User: The target is a gamma-glutamylcyclotransferase from Opitutae, possibly just one domain of it, and the binder is an 80-residue helical minibinder.

Target sequence: MSNTRPKLFVYGTLRSGGEHEMARYLRANGEFVGAAELPNAALYIVGQHPGVVRSPKIRGSVKGELFELNDEAVLARLDRYEDCDLEAPKDSEYLRRQRLVRVGKSRKVRAWVYEYNRSVEGLKPLAGGVFRPLRD

Starting binder: SFARRQFDQYSEMSENITDPKSKQILLDIVFTLMAIDMYKKKIKRLKGNPEIVARAERKIRSLERELRQLQREFEERQAQ

Co-folded model of the target and the binder:
């Protein structure tokens, strides 16, 4: 078992500029590393929430933030919030996968990404690859 | 709403408490309330799919048990 702290790429309501309470939770249970981008990904709005779909054929990127979490227990807790059940992947709305994200100009870091696990047929991706959470 | 007021109360307490262990418990409570809310919204959005609704209801019951456990733990620490 590695003692390396898990890294998480956040792009939606978990972003530091999103909901205040989720941002406070991440900062209490991890450290903000910096702004990051997930290549070959498109961002969709699914039921008032963002969802990322990744494919080698997608040319765009999704902007987000990289966090280093205190331990695997934080990640397991986030799984429950994201409705990610690794023992029942077909039933999960999101699944987390290890992806390379870009930090700064050229640094690439392996991080967990919660990817949307349902169809986005009929939806259009958000331009610019940035989710702006609703406040108020 | 009652759920919204409970969320706000715990959130405010977590900002003002200095004991790190009590603060972490309050943050876990706030997180659990957010997760419960997410599943309730999922049920309303997908009520036409009974398997998804039943799964979400089981998740809510599990989260509610955890919430009660966290609330007891917090109250126990305040009594010390």
């Amino acid at each position: 078992m590695s003692n390396t702290r898990p890294k998480l790429f956040v792009y939606g309501t978990l972003r530091s500029g999103g909901e205040h309470e989720m941002a406070r939770y991440l900062r209490a249970n991890g450290e903000f590393v910096g702004a990051a981008e997930l290549p070959n990904a498109a961002l969709y709005i699914v039921g008032q929430h963002p969802g990322v779909v990744r494919s080698p054929k997608i040319r765009g990127s999704v902007k987000g933030e990289l966090f280093e979490l205190n331990d695997e227990a934080v990640l397991a807790r986030l799984d429950r919030y994201e409705d990610c059940d690794l023992e029942a992947p077909k039933d999960s709305e999101y699944l987390r996968r290890q992806r390379l994200v870009r930090v700064g100009k050229s640094r690439k870091v392996r991080a967990w990404v919660y990817e949307y696990n349902r169809s986005v047929e009929g939806l259009k991706p958000l331009a610019g690859g940035v989710f702006r959470p609703l406040r108020d | 709403s009652f759920a919204r007021r409970q969320f706000d109360q715990y959130s405010e307490m977590s900002e003002n408490i200095t004991d790190p262990k009590s603060k972490q418990i309050l943050l876990d409570i706030v997180f659990t309330l957010m997760a419960i809310d997410m599943y309730k919204k999922k049920i309303k959005r997908l009520k036409g799919n009974p398997e998804i609704v039943a799964r979400a209801e089981r998740k809510i019951r599990s989260l509610e048990r955890e919430l009660r456990q966290l609330q007891r733990e917090f109250e126990e620490r305040q009594a010390q």

What is the site like?

Advisor: The target offers a helical patch built around Met22, Tyr25, Leu78 and Tyr81, bordered by Glu21, Arg24, Arg77 and Arg80. Beside it lies an acidic stretch that includes Asp83, Asp85, Asp91 and Glu93. The binder lays its second helix across both, with the first and third helices on the flanks. All structures and binding effects here are computed, and none is measured.

User: The first step gives the binder leucine in place of Val30, valine in place of Phe31 and alanine in place of Met38. What happens?

Advisor: It ranks worse than the start, which remains the working design. In the middle of helix 2, Phe31 nestles among the target's Met22, Tyr25, Arg77, Leu78 and Tyr81, whereas valine reaches only Tyr25 and Arg77. Ala38 gives up most of methionine's packing against target His49 and Tyr81, and Leu30 loses target Glu21. The patch is probably underfilled, though no single mutation can be blamed.

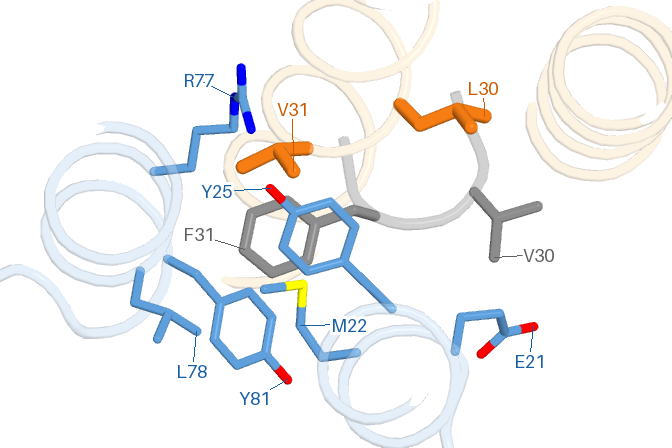
Valine in place of Phe31 and leucine in place of Val30 near target Met22, Tyr25 and Tyr81, with old side chains gray, new ones orange and target residues blue. Only one of the repeated predictions is pictured each time, with dashes for its possible hydrogen bonds; the text follows the consensus of the predictions, so the two can differ.

User: What about lysine in place of Ser11, asparagine in place of Val30 and isoleucine in place of Phe31?

Advisor: This variant underperforms in silico. Ile31 keeps the target's Met22, Tyr25 and Arg77 but misses Leu78 and Tyr81, and Asn30 finds no lasting partner. On helix 1, Lys11 trades a hydrogen bond with target Glu21 for a position near the like-charged Arg24. Lost packing and repulsion may both contribute.

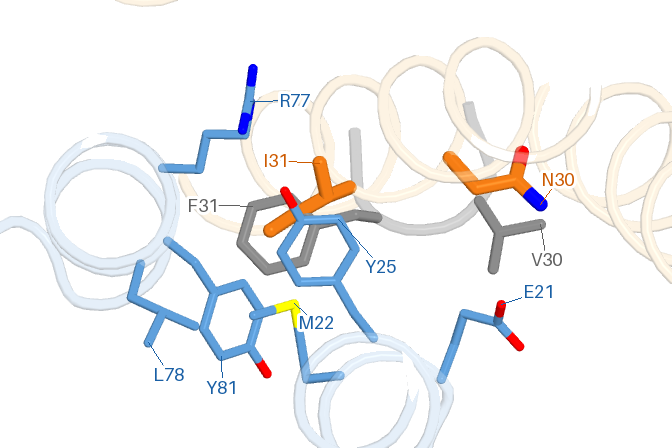
Isoleucine in place of Phe31 and asparagine in place of Val30, with target Glu21, Met22, Tyr25 and Tyr81.

User: And methionine in place of Phe7, with phenylalanine in place of both Lys42 and Leu46?

Advisor: Together they are predicted to destabilize the complex. Lys42, on helix 2, forms salt bridges with the target's Asp83 and Glu93, while phenylalanine merely rests against Glu93, leaving those charges without that partner. Phe46 makes no stable contact, and Met7 only grazes target Glu21, where Phe7 packs.

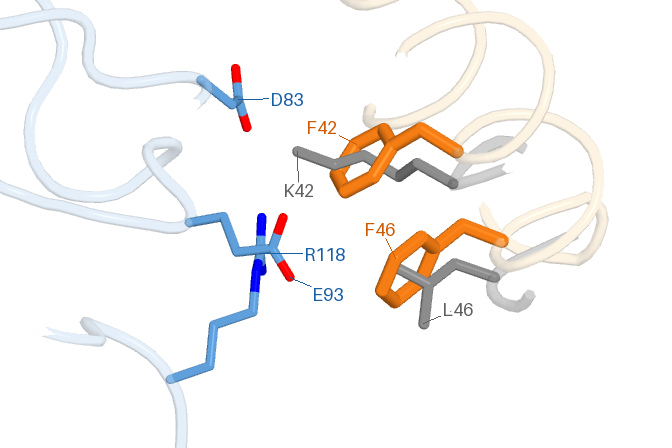
Phenylalanine in place of Lys42 and Leu46, beside target Asp83, Glu93 and Arg118.

User: How does tyrosine in place of Arg55 fare alone?

Advisor: It ranks worse. From helix 3, Arg55 makes a salt bridge with target Asp83 and a hydrogen bond to the backbone of Asp91. Tyrosine still leans on Asp91 but loses both polar links, suggesting that this acidic loop needs charge as well as bulk.

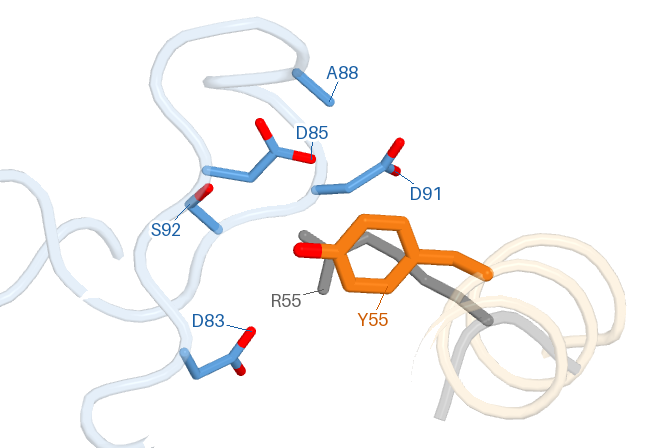
Tyrosine in place of Arg55, near target Asp83, Asp85 and Asp91.

User: What comes of tyrosine in place of Phe7, aspartate in place of Leu27 and asparagine in place of Tyr39?

Advisor: The variant ranks far worse. It cannot be placed reliably on the target, so its contacts are unknown. In the working design, Phe7 lies against target Glu21, Leu27 against target Tyr25, and Tyr39 hydrogen-bonds to target Asp83 and the Arg80 backbone. Putting a charge on Leu27's greasy contact could be costly, but that is a guess.

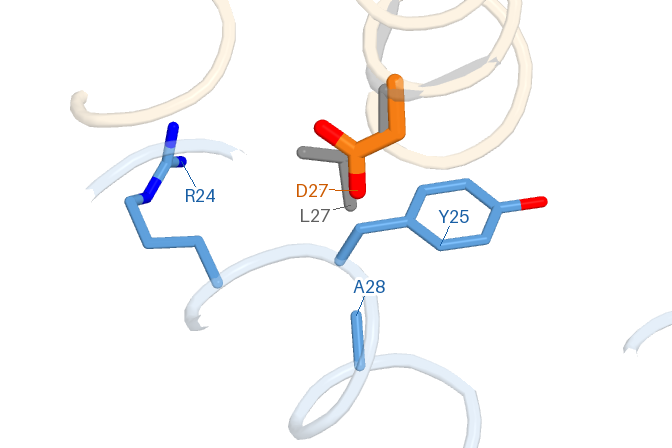
Aspartate in place of Leu27, overlaid on the earlier design's pose, with target Arg24, Tyr25 and Ala28.

User: What does alanine in place of Asp28 do?

Advisor: It underperforms in silico by a wide margin. Asp28, on helix 2, accepts a hydrogen bond from the target's Tyr25 and forms a salt bridge with its Arg77. Alanine hardly reaches either, and the binder's distant Arg45 also loses target Glu93. The carboxylate seems to hold the helix in register at the rim of the patch.

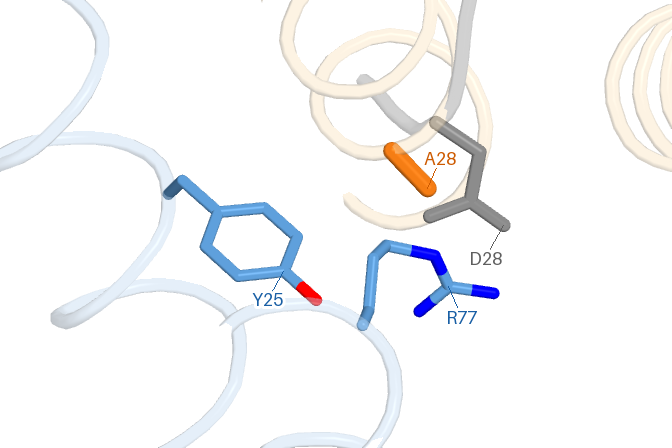
Alanine in place of Asp28, facing target Tyr25 and Arg77.

User: Suppose we take threonine in place of Glu15, histidine in place of Lys42 and serine in place of Arg55.

Advisor: That combination ranks worse. Thr15 still touches target Arg24 and removes a negative charge near target Glu21. However, His42 offers only a hydrogen bond to target Asp83, and Ser55 falls out of contact. The binder's Lys59 switches from target Asp85 to Asp83, but the acidic loop probably has too little positive charge facing it.

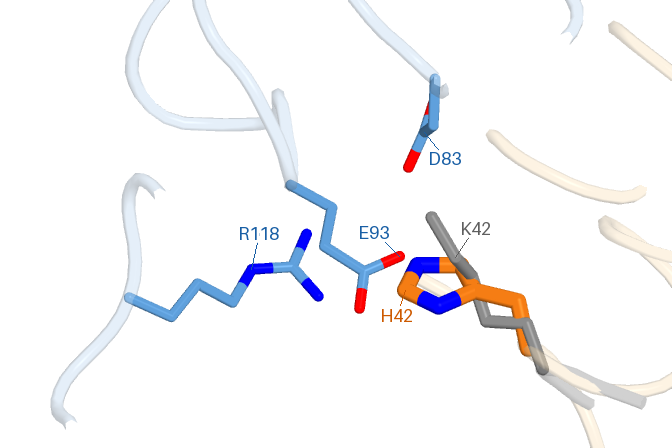
Histidine in place of Lys42, with target Asp83, Glu93 and Arg118.

User: How about arginine in place of Glu15, glutamate in place of Met34 and lysine in place of Ala35?

Advisor: These are predicted to destabilize the complex greatly. Glu34 replaces methionine's packing on target Met22 and Tyr81 with hydrogen bonds, Lys35 reaches target Asp83, and Arg15 only brushes target Glu21. The binder shifts, and its Ser11, Ser14 and Gln24 lose their hydrogen bonds. The new polar contacts may not repay the cost of bringing charges into a hydrophobic patch.

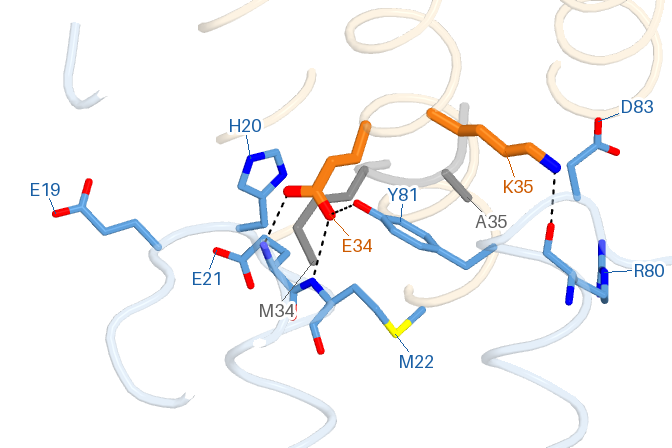
Glutamate in place of Met34 and lysine in place of Ala35, near target Glu21, Met22, Tyr81 and Asp83.

User: What about just glutamate in place of Lys42?

Advisor: The mutation ranks worse. Glu42 gains a salt bridge with the target's Arg118, but now crowds the like-charged Asp83 and Glu93, both partners of the lysine. The acids appear to matter more here than the arginine.

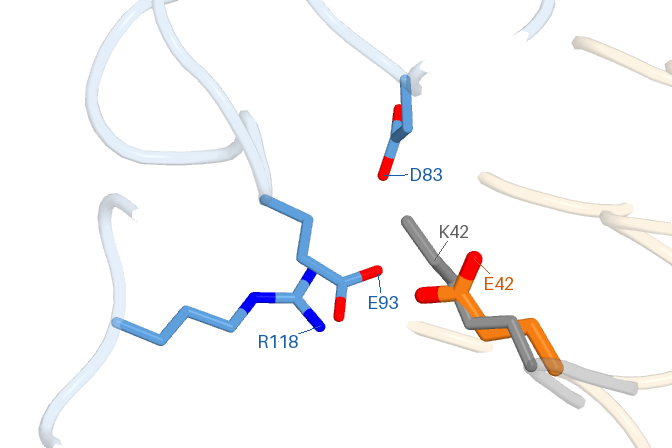
Glutamate in place of Lys42, among target Asp83, Glu93 and Arg118.

User: And tyrosine in place of Glu15, isoleucine in place of Met34 and tryptophan in place of Glu66?

Advisor: This variant underperforms badly in silico. No trustworthy binding arrangement emerges, so contacts cannot settle the cause. It gives up Glu66's salt bridge from helix 3 to target Arg80, and swaps the flexible Met34, which fits against target Glu21, Met22 and Tyr81, for a stiffer branched residue.

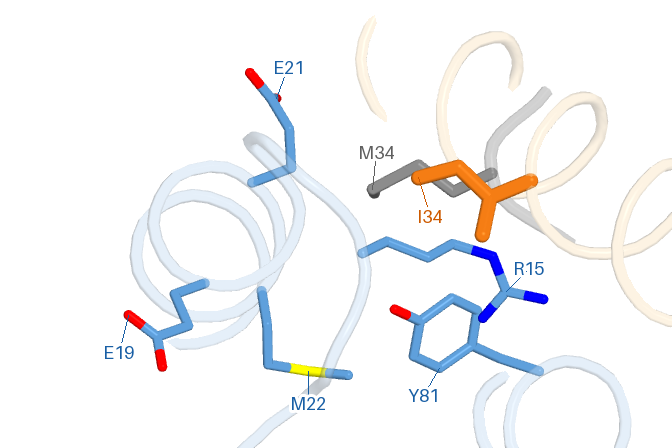
Isoleucine in place of Met34, with target Glu21, Met22 and Tyr81.

User: What happens with arginine in place of Glu51?

Advisor: It ranks better and becomes the working design. Glu51, on helix 3, has no regular partner, whereas arginine forms a salt bridge with the target's Asp91. Reversing the charge likely suits this acidic loop, and it uses a position that was making no contact.

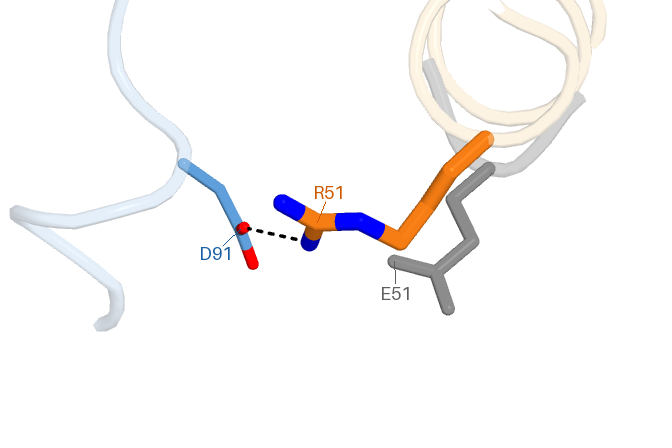
Arginine in place of Glu51, beside target Asp91.

User: With Arg51 carried forward, what does asparagine in place of Gln24 do?

Advisor: It is predicted to destabilize the complex markedly. The binder's Gln24, on helix 2, hydrogen-bonds to target Asn29. Asparagine is one methylene shorter, loses that bond and only skims target Arg77. The binder also moves, breaking helix 1's hydrogen bonds to target Glu21 and Arg24, so reach apparently matters here.

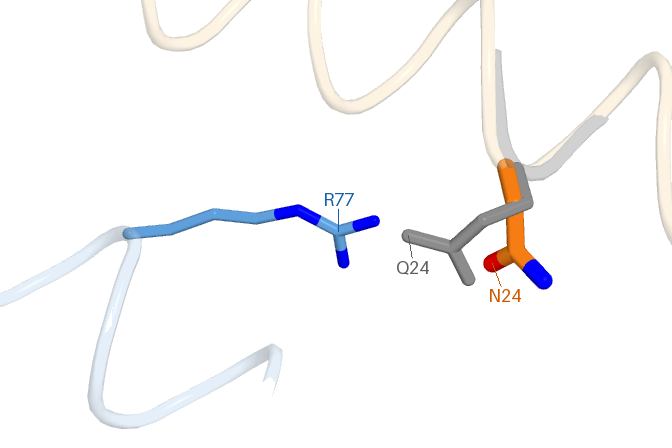
Asparagine in place of Gln24 near target Arg77, with the old binder overlaid on the new pose.

User: How do tryptophan in place of Phe7, leucine in place of Phe31 and threonine in place of Arg45 compare?

Advisor: They rank worse than the working design. Trp7 picks up the target's Arg24, Tyr25 and Glu21 backbone, but the binder's Ser11 and Ser14 lose their hydrogen bonds. Leu31 keeps most of phenylalanine's neighbors yet misses target Leu78, and Thr45 forfeits the salt bridge with target Glu93. Any of these could contribute.

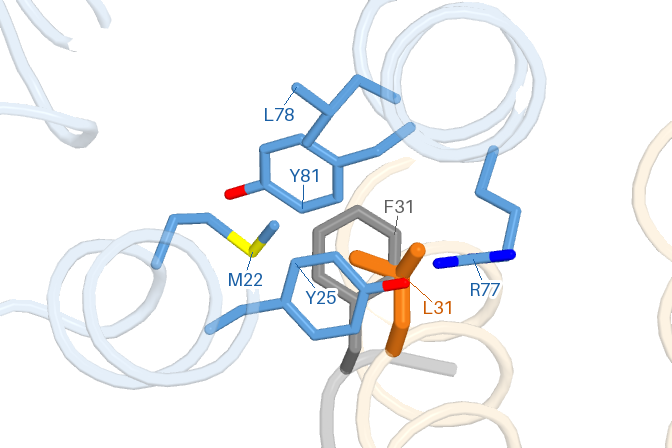
Leucine in place of Phe31, with target Met22, Tyr25, Arg77, Leu78 and Tyr81.

User: What about threonine in place of Asp37, arginine in place of Lys42 and leucine in place of Ile52?

Advisor: This set outperforms the working design in silico, and all three mutations are kept. Arg42 retains the salt bridge to target Glu93, lies against Asp83 and adds hydrogen bonds to the backbone of Tyr81 and Glu82. Leu52, on helix 3, gains packing against target Asp91. Thr37, like the aspartate before it, has little to do with the target. This step alone cannot divide the credit.

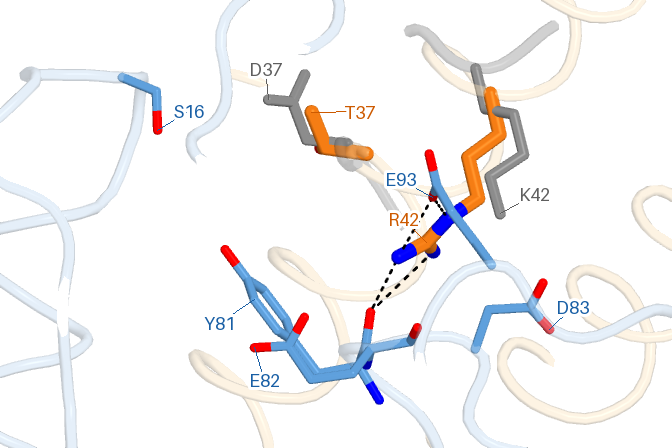
Arginine in place of Lys42 and threonine in place of Asp37, with target Ser16, Tyr81, Glu82, Asp83 and Glu93.

User: And going back to lysine in place of Arg42, keeping the rest?

Advisor: The reversal ranks worse, so arginine stays. Lysine forms salt bridges with the target's Asp83 and Glu93 but loses the backbone hydrogen bonds to Tyr81 and Glu82. Since both side chains are positive, arginine's advantage probably comes from its broad guanidinium group, which can serve several acceptors at once.

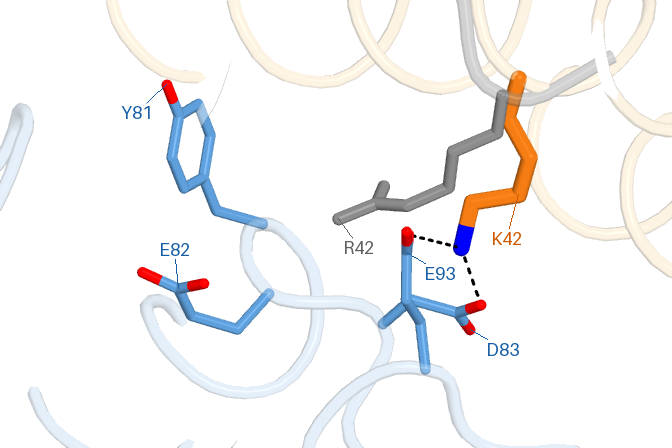
Lysine in place of Arg42, with target Tyr81, Glu82, Asp83 and Glu93.

User: What does tyrosine in place of Arg55 do in this background?

Advisor: Again it underperforms in silico. Tyr55 hydrogen-bonds to target Asp83 and sits against Asp91, but the salt bridges to Asp83 and Asp85 and the bond to Asp91's backbone disappear. Relieving arginine's repulsion from target Arg118 seems not to compensate.

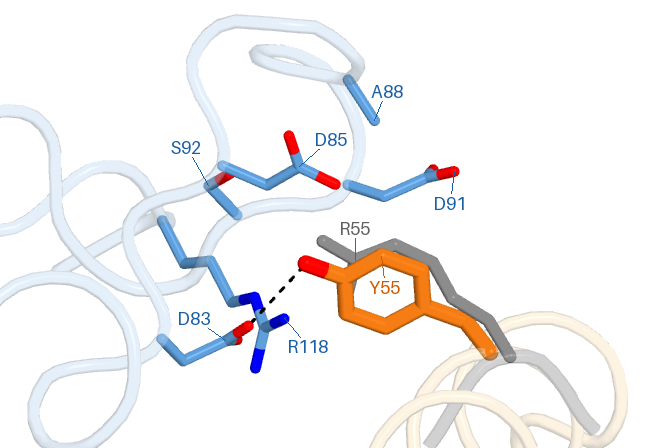
Tyrosine in place of Arg55, with target Asp83, Asp85, Asp91 and Arg118.

User: Which design is best overall?

Advisor: The one with threonine in place of Asp37, arginine in place of Lys42 and Glu51, and leucine in place of Ile52. It ranks far better than the start, and its interface is predicted with confidence.

Final binder: SFARRQFDQYSEMSENITDPKSKQILLDIVFTLMAITMYKKRIKRLKGNPRLVARAERKIRSLERELRQLQREFEERQAQ

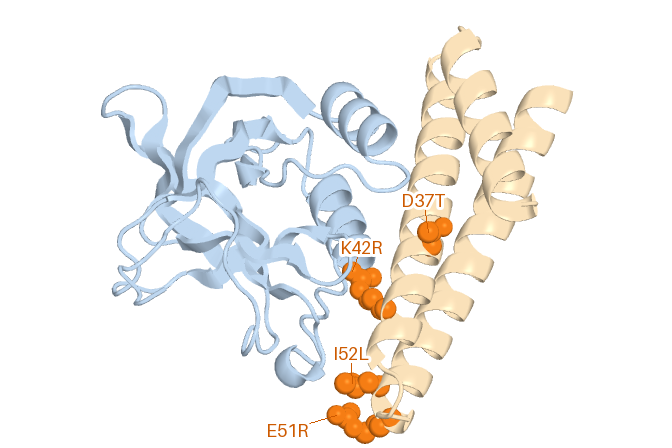
The final complex, with the target pale blue, the binder pale orange and side chains that differ from the start as orange spheres.

User: So what does this target want from a binder?

Advisor: The predictions favor a hydrophobic center, with binder Phe31, Met34 and Met38 covering the patch around the target's Met22 and Tyr81, although these were only changed alongside other residues. At the rim, they favor binder Asp28 against target Tyr25 and Arg77, and the full length of Gln24 reaching target Asn29. Facing the target's acidic stretch, they favor arginine at binder positions 42, 51 and 55, supported by Arg45 and Lys59. They argue against shrinking the central side chains or adding charges among them, shortening Asp28 or Gln24, and presenting acidic or uncharged residues where those arginines meet the acidic loop.